# Fitting a minibinder to a RiboL-PSP-HEPN domain

An aspartate sits midway along a helical binding site, with two of the binder's helices resting against it. It belongs to the target, a RiboL-PSP-HEPN domain-containing protein from Alphaproteobacteria.

The target sequence, which may be one domain of that protein: MIRTLLEKAIQDTVMSFQRLNEQLYERQSGKTARRNAFQNLDVGSDLWKAEIGHAYVDLIGQAKLDQLKIYFQQRHLLAHQQGIVDQDYIDRSGDKTYAAGQRLLIRDSVVREFADVIEELSHELTKKIGP

The starting minibinder, 85 residues long: DDDDDDDEDFFETLTEFGQFLIKVIRIVIIILIAISDGGDSDEEDLEFLQNFLENAGKMSAEELKKRNKALKRRFAPRFRRAEAA

Predicted starting complex, target first:
């Protein structure tokens, strides 16, 4: 089913982004970030602000970062809650289109936008750190 | 060697590999959406894409380059259609 493959692709994108951030951070700082730090956009952003003076918002802007935060929260549901929306998701994301207990439905336009934003952020971050 | 071969095709760092992997996964997503919109479900095509995604993150640099070539060759018309939409 194509929907299931798109969900896998989202999870693979987040995993790849996490690994990229971990590798860049270790190269730049000489330190190893706390486990799963780069699965949390706020934590990752703070680490980069401290290390290179640029938060994620400085790289892609607030609008794209806000969208990315929602997508990361949706990935958390897919990975840990079998895609079932809970009250914590609603409270943290502000996404009123779901009620607790409903299954997350990720639209094609959202998946494409997520992939586009992650690629842009990864590119901009790599450029700031240099060769 | 007497070729003017530079090393542009080789990944010199893990971060270059990671950046390329993210780009290739994006291509897979665009193709999946194009297949969904076109209604042309080929089980063989979906199996190819599933295998890629299940092995993502575990591919060597050589495997990723080879698979990206195959991906582009196999799905070029659908990818171009999806980009134009």
């Amino acid at each position: 089913m194509i929907r299931t493959l798109l969900e896998k692709a989202i999870q693979d994108t987040v995993m790849s982004f996490q690994r990229l951030n971990e590798q860049l951070y270790e190269r730049q700082s000489g330190k190893t970030a706390r486990r799963n730090a780069f699965q949390n956009l706020d934590v990752g952003s703070d680490l980069w602000k401290a290390e290179i003076g640029h938060a994620y918002v400085d790289l892609i802007g607030q609008a794209k970062l806000d969208q990315l935060k929602i997508y990361f929260q949706q990935r958390h549901l897919l990975a840990h809650q079998q895609g079932i929306v809970d009250q914590d998701y609603i409270d943290r994301s502000g996404d009123k289109t779901y009620a607790a207990g409903q299954r997350l439905l990720i639209r094609d336009s959202v998946v494409r936008e997520f992939a586009d934003v992650i690629e842009e952020l990864s590119h901009e971050l790599t450029k700031k750190i240099g060769p | 060697d007497d070729d003017d071969d530079d090393d542009e095709d080789f990944f010199e760092t893990l971060t270059e590999f990671g950046q390329f992997l993210i780009k290739v996964i994006r291509i897979v997503i665009i193709i999946l959406i194009a297949i969904s919109d076109g209604g042309d479900s080929d089980e063989e095509d979906l199996e190819f894409l599933q295998n890629f995604l299940e092995n993502a993150g575990k591919m060597s640099a050589e495997e990723l380059k080879k698979r990206n070539k195959a991906l582009k060759r196999r799905f070029a018309p659908r990818f171009r259609r999806a980009e134009a939409a």

All structures and outcomes here are computed by modelling and comparing interfaces, and none is measured.

Each round changes the template, meaning the best design so far. Target residues are always identified as such, and all others belong to the binder.

## The middle of the interface

Problem 1. L21, on binder helix 1, grazes target S16, while A56, on helix 2, rests against target D12. What does L21Q+A56F do?

Solution. The pair is expected to enhance affinity, and it becomes the template. Q21 still grazes target S16, and F56 lies against target D12. Elsewhere, I33 gains target V111 and L46 loses target L5. The ring may cover more surface than alanine can, but neither change is tested alone.

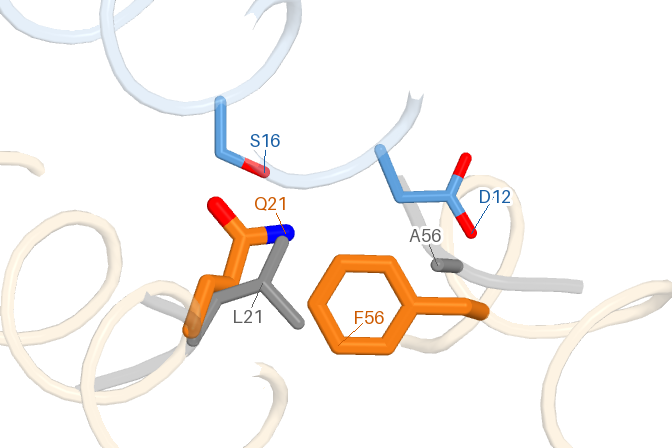
A56F and L21Q near target D12 and S16, with old side chains gray, new ones orange and target residues blue. Only one of the repeated predictions is pictured each time, with dashes for its possible hydrogen bonds; a bond that most other predictions lack is treated as absent in the text.

Problem 2. I25 nestles against target A9, D12 and T13, and F56 meets target D12. How does I25D+F56Y fare?

Solution. It is predicted to bind far worse. D25 keeps target T13 and hydrogen-bonds to target S16 but loses its other partners, while Y56 stays on target D12. The likely cost is trading hydrophobic packing for a carboxylate that must shed water near an acidic target residue.

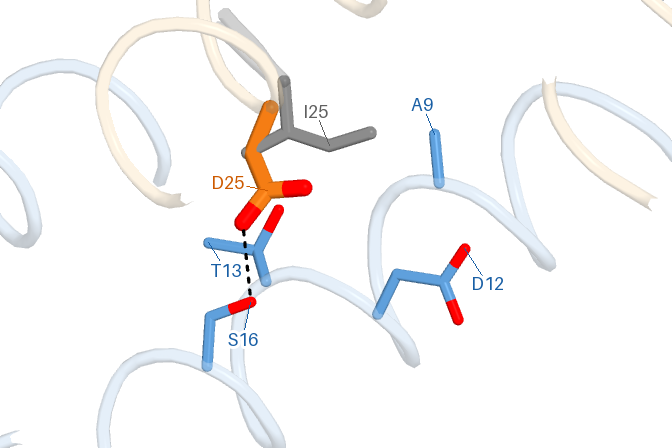
I25D among target A9, D12, T13 and S16.

Problem 3. I22 contacts target S16, I118 and E119, and I25 contacts target A9, D12 and T13. What follows from I22Q+I25Y?

Solution. The variant is much less likely to bind, by the model. It cannot be placed reliably on the target, so its contacts are unknown. A polar amide and a bulky ring may disrupt a closely fitted hydrophobic core, though their effects cannot be separated.

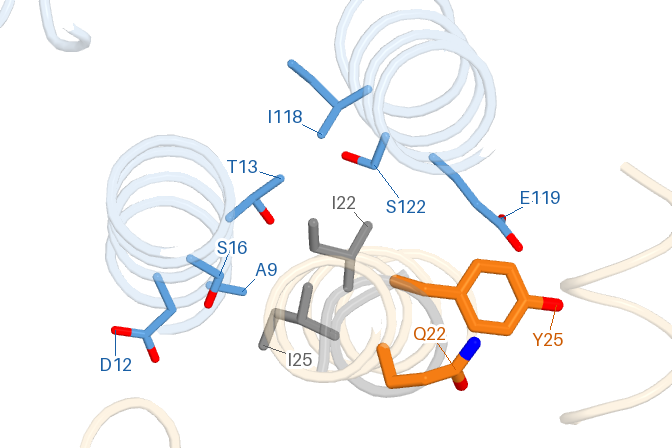
I22Q and I25Y laid onto the template's pose, near target A9, D12, T13, S16, I118 and E119.

## The N-terminal end of binder helix 1

Problem 4. Neither F11 nor E12 has a steady partner on the target. Does F11L+E12N matter?

Solution. Predicted affinity stays about level, and the template is kept. L11 reaches target R27 and N12 meets target P131. These contacts lie at the rim, where exposure to water probably limits their value.

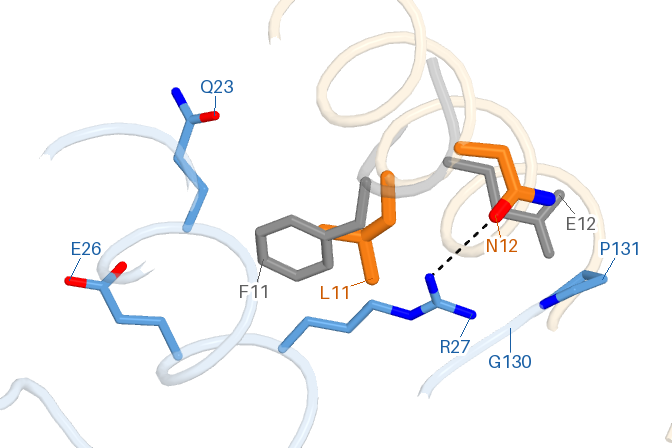
E12N and F11L near target Q23, R27 and P131.

Problem 5. L14 leans on target Q23, while E12 makes no lasting contact. What comes of E12M+L14F?

Solution. The pair is predicted to be harmless, with no gain to carry forward. F14 takes over the contact with target Q23, and M12 finds no partner. The added hydrophobic bulk seems to have nothing new to cover.

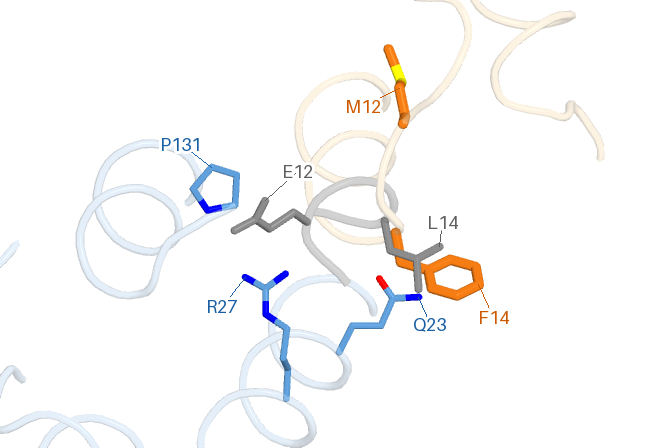
L14F and E12M beside target Q23, R27 and P131.

## The acidic patch and the target's N-terminal helix

Problem 6. R26 lies over target A115 and forms salt bridges with target D116 and E119, despite the like charge of target R112 nearby. L46 touches target I2. What is the effect of R26S+L46W?

Solution. It is expected to reduce affinity sharply. S26 only brushes target A115 and E119, and K23 loses target E119. W46 reaches target I2 and L5, but I35 loses target I2. The missing salt bridges are the likeliest cause, although the bulky tryptophan may contribute.

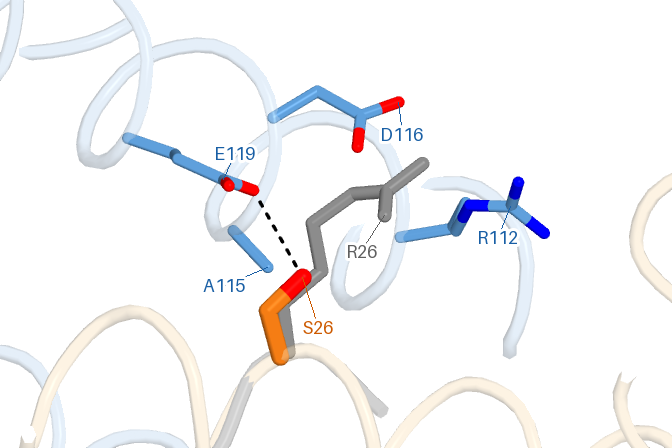
R26S facing target R112, A115, D116 and E119.

Problem 7. On helix 2, Q50 rests against target L5 and E54 has no steady contact. Does Q50E+E54M shift the prediction?

Solution. The variant is predicted to bind about as well as the template, which stays. E50 still meets target L5, and M54 remains unengaged. Glutamate and glutamine are similar in shape, which may be all this contact needs.

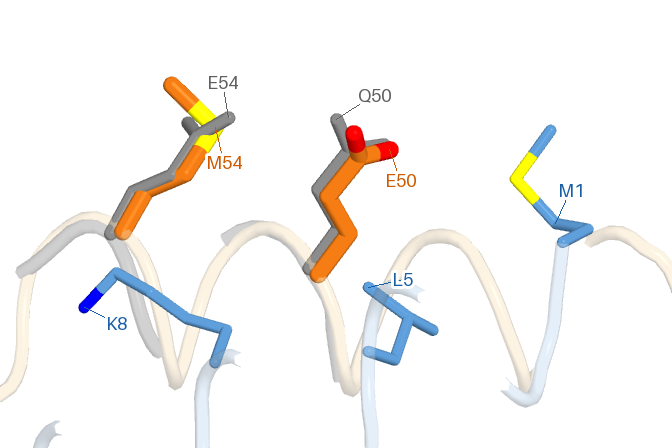
Q50E and E54M near target M1, L5 and K8.

Problem 8. I25 sits against target A9, D12 and T13, and L32 against target L5 and L6. How does I25T+L32F compare?

Solution. This combination is expected to hurt. T25 keeps target D12 and hydrogen-bonds to target T13 but loses target A9. F32 keeps both leucines and adds target I2. Threonine may fill its space too poorly, or the ring may crowd its neighbours, and the new contacts evidently do not compensate.

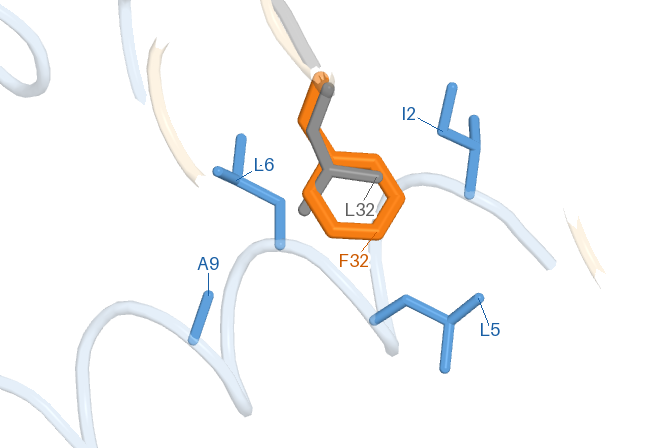
L32F among target I2, L5, L6 and A9.

Problem 9. I29 fits between target L6, A9 and A115, while A82, on helix 3, skims target R112. What happens with I29Q+A82P?

Solution. The changes are predicted to be very harmful. Q29 contacts target A9 and V111, with hydrogen bonds to target T13 and the backbone of target A9, but leaves target L6 and A115. P82 has no steady contact. The bonds probably fail to repay burying an amide in a nonpolar hollow, and proline may also disturb its helix.

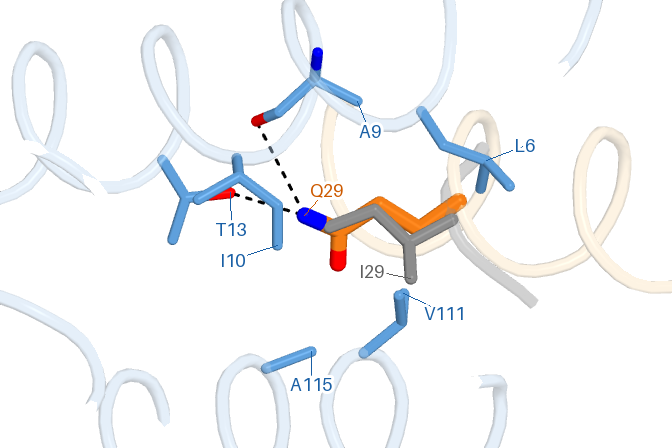
I29Q surrounded by target L6, A9, T13, V111 and A115.

Problem 10. K23 lies against target E119, and R26 pairs with target D116 and E119. What does K23R+R26T bring?

Solution. The design is predicted to bind worse. R23 gains a salt bridge to target E119, but T26 scarcely reaches target A115 and E119. An arginine one turn away apparently cannot replace one that spans both acids.

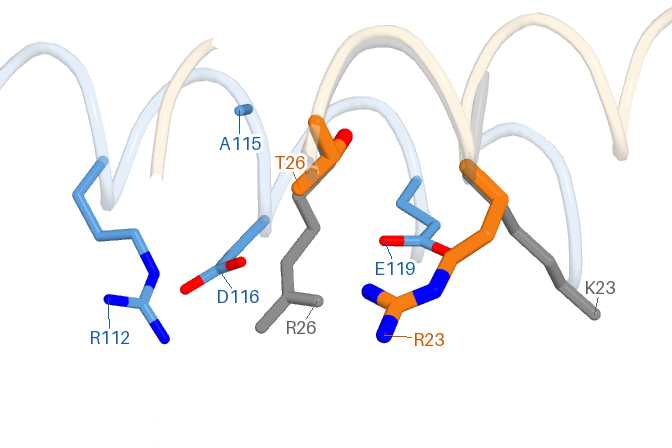
R26T and K23R opposite target R112, A115, D116 and E119.

Problem 11. E54 has no regular partner, and F56 covers target D12. Where does E54W+F56Y lead?

Solution. It is expected to leave affinity about unchanged and is not adopted. W54 lies on target L5 and K8, while Y56 keeps target D12 and hydrogen-bonds to target S16. R26 loses some packing with target D116, perhaps offsetting these gains. Tolerance of Y56 here points to I25D as the trouble in round 2.

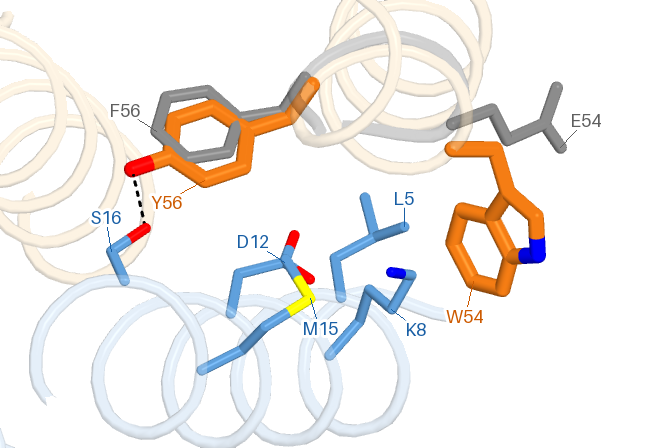
F56Y and E54W along target L5, K8, D12 and S16.

Problem 12. F11 makes no steady contact, and L32 meets target L5 and L6. What is predicted for F11Y+L32E?

Solution. By the model, this design is far less likely to bind. No reliable placement emerges, so there are no new contacts to read. Since position 11 accepts a change in round 4, the stronger suspect is the charge introduced opposite two target leucines.

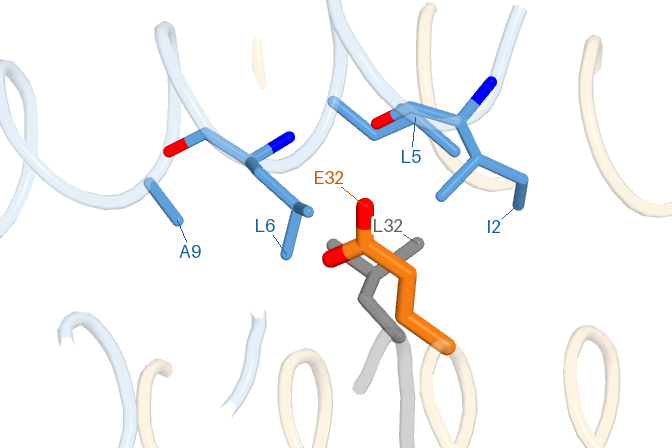
L32E near target I2, L5, L6 and A9.

Problem 13. Q21 lightly touches target S16, and E54 has no stable partner. How does Q21Y+E54Q turn out?

Solution. It is expected to reduce affinity. Y21 still only grazes target S16 and Q54 remains free, so the contacts do not explain the loss. Other replacements at position 54 are tolerated, which casts some suspicion on the tyrosine.

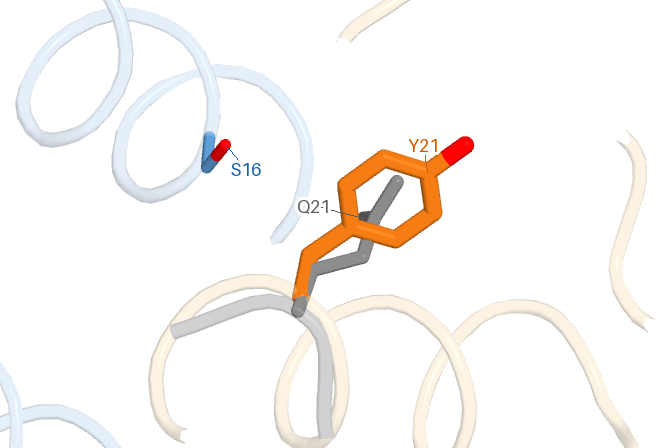
Q21Y beside target S16.

Problem 14. I29 is tucked against target L6, A9 and A115, while E12 lacks a steady contact. What does E12K+I29Y do?

Solution. The pair is expected to hurt badly. K12 finds no partner. Y29 contacts target A9, V111 and A115 and hydrogen-bonds to target T13 and the backbone of target A9 and I10. Meanwhile, K23 and R26 lose packing at the acidic patch. The ring may be too large for the hollow, shifting the neighbouring helical turns.

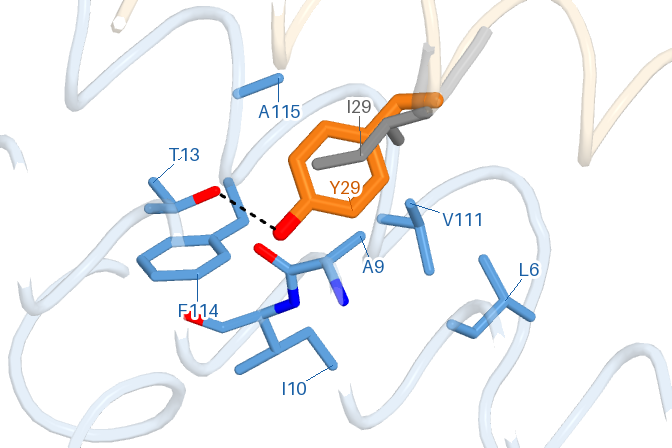
I29Y among target L6, A9, I10, T13, V111 and A115.

Problem 15. L32 touches target L5 and L6, and Q50 also touches target L5. What results from L32Y+Q50F?

Solution. The variant is predicted to bind much worse. Y32 keeps both leucines and adds target I2, and F50 meets target T4 and L5. However, I29 trades target A115 for target V111, I33 loses target V111, and I35 loses target I2. Two rings around the same target leucine may push the surrounding packing out of register.

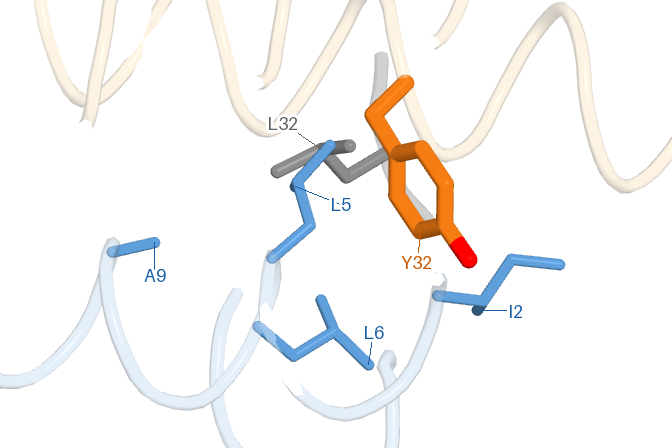
L32Y against target I2, L5, L6 and A9.

## The flanks of the interface

Problem 16. D37 sits near the like charge of target D108, and G57 has no steady contact in the template. Does D37Y+G57Q make a difference?

Solution. The changes are predicted to be harmless but of no real benefit, so the template stands. Y37 removes the charge pairing without finding a partner. Q57 touches target M15 and hydrogen-bonds to target D12, S16 and R19. Such bonds may simply replace those already made with water.

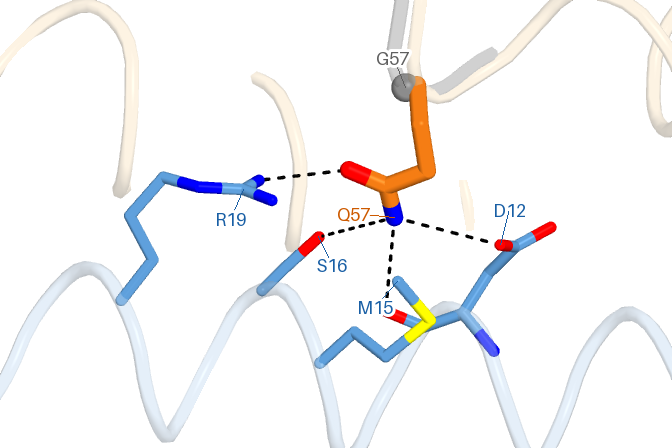
G57Q near target D12, M15, S16 and R19.

Problem 17. G18 hardly reaches target L20, while Q19 hydrogen-bonds to target H123 and rests on target T126. How does G18L+Q19L fare?

Solution. It is predicted to bind better and becomes the new template. L18 lies against target R19, L20 and Q23. L19 gives up the hydrogen bond and contacts target S122 and T126, and Q21 now hydrogen-bonds to target S16. Leucine plausibly fills a gap left by glycine and steadies the helix, though the gain cannot be assigned to either change alone.

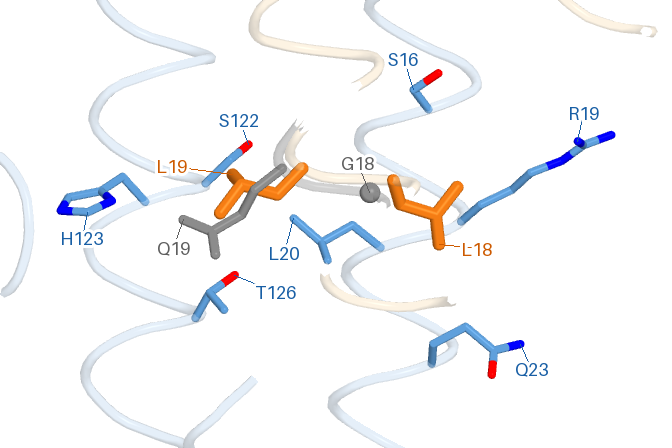
Q19L and G18L among target R19, L20, Q23, S122, H123 and T126.

Problem 18. L18 now contacts target R19, L20 and Q23, and F56 contacts target D12. What follows from L18I+F56A?

Solution. This pair is predicted to be harmful. I18 keeps target R19 and L20 but swaps target Q23 for target S16, and A56 has no steady contact. Q21 loses its hydrogen bond, I22 loses target F17, and I25 loses target T13. Either the altered branching or the missing ring could loosen the centre.

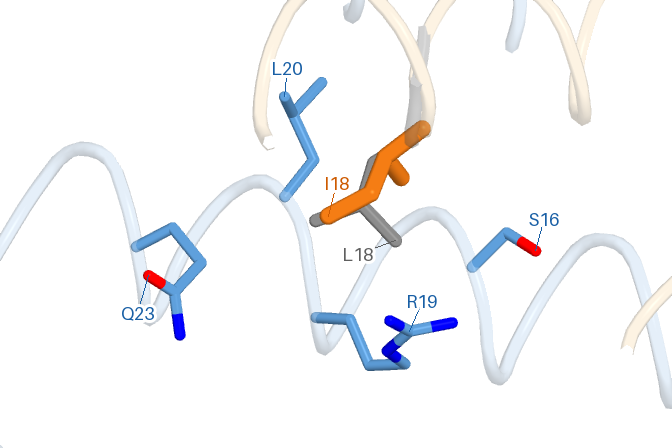
L18I beside target S16, R19, L20 and Q23.

Problem 19. Q21 hydrogen-bonds to target S16, and L32 rests on target L5 and L6. What is the effect of Q21Y+L32V?

Solution. The model makes this variant less likely to bind. Y21 loses the hydrogen bond, while V32 touches target I2, L5 and L6. Contacts shift along helix 1, with T15 losing target L24 and I22 trading target F17 for target L20. Q21Y also appears in the loss of round 13, which makes it a suspect, but the shorter valine may share the blame.

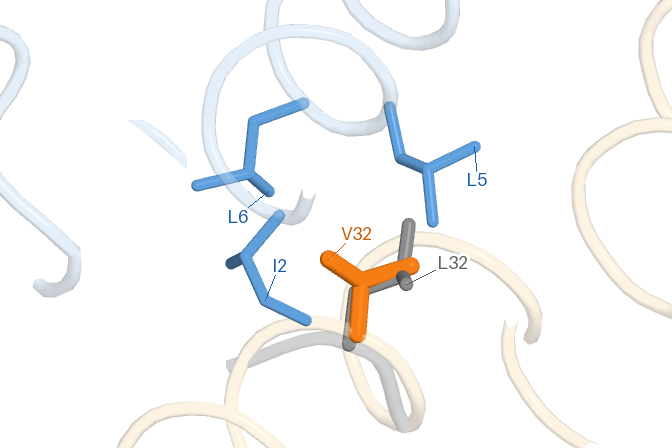
L32V against target I2, L5 and L6.

## The whole interface

The best design is the template from round 17, which carries G18L+Q19L+L21Q+A56F. It is predicted to bind better than the start, and its interface is modelled with confidence.

Its sequence: DDDDDDDEDFFETLTEFLLFQIKVIRIVIIILIAISDGGDSDEEDLEFLQNFLENFGKMSAEELKKRNKALKRRFAPRFRRAEAA

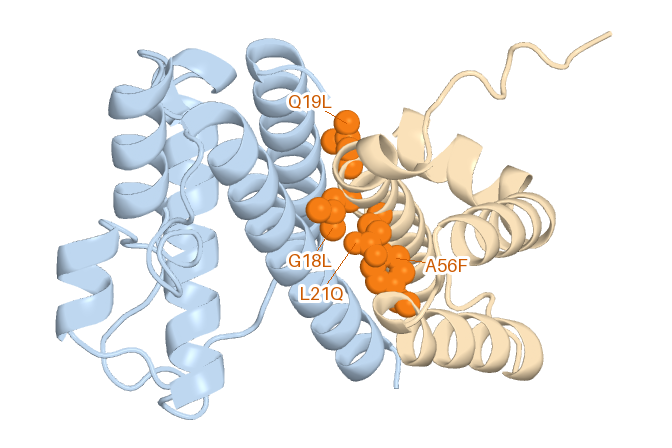
The final complex, with the target pale blue, the binder pale orange and side chains that differ from the start as orange spheres.

The predictions favor an aliphatic stripe along binder helix 1, with isoleucine at 22, 25 and 29 and leucine at 32. It runs from target S16 and F17, past target A9 and A115, to target L5 and L6. Beside it they favor arginine at 26, long enough to reach both target D116 and E119. Leucines at 18 and 19 extend the stripe, and glutamine at 21 with phenylalanine at 56 supports its edge, although each gain is shown only for the pair.

Positions 11, 12, 14, 37, 50, 54 and 57 each accept some change with little predicted effect, even when contacts are added. What the predictions disfavor is charge, polar groups or aromatic rings within the stripe, a short side chain at 26, and probably tyrosine at 21. On this target, they reward a close nonpolar fit over extra hydrogen bonds.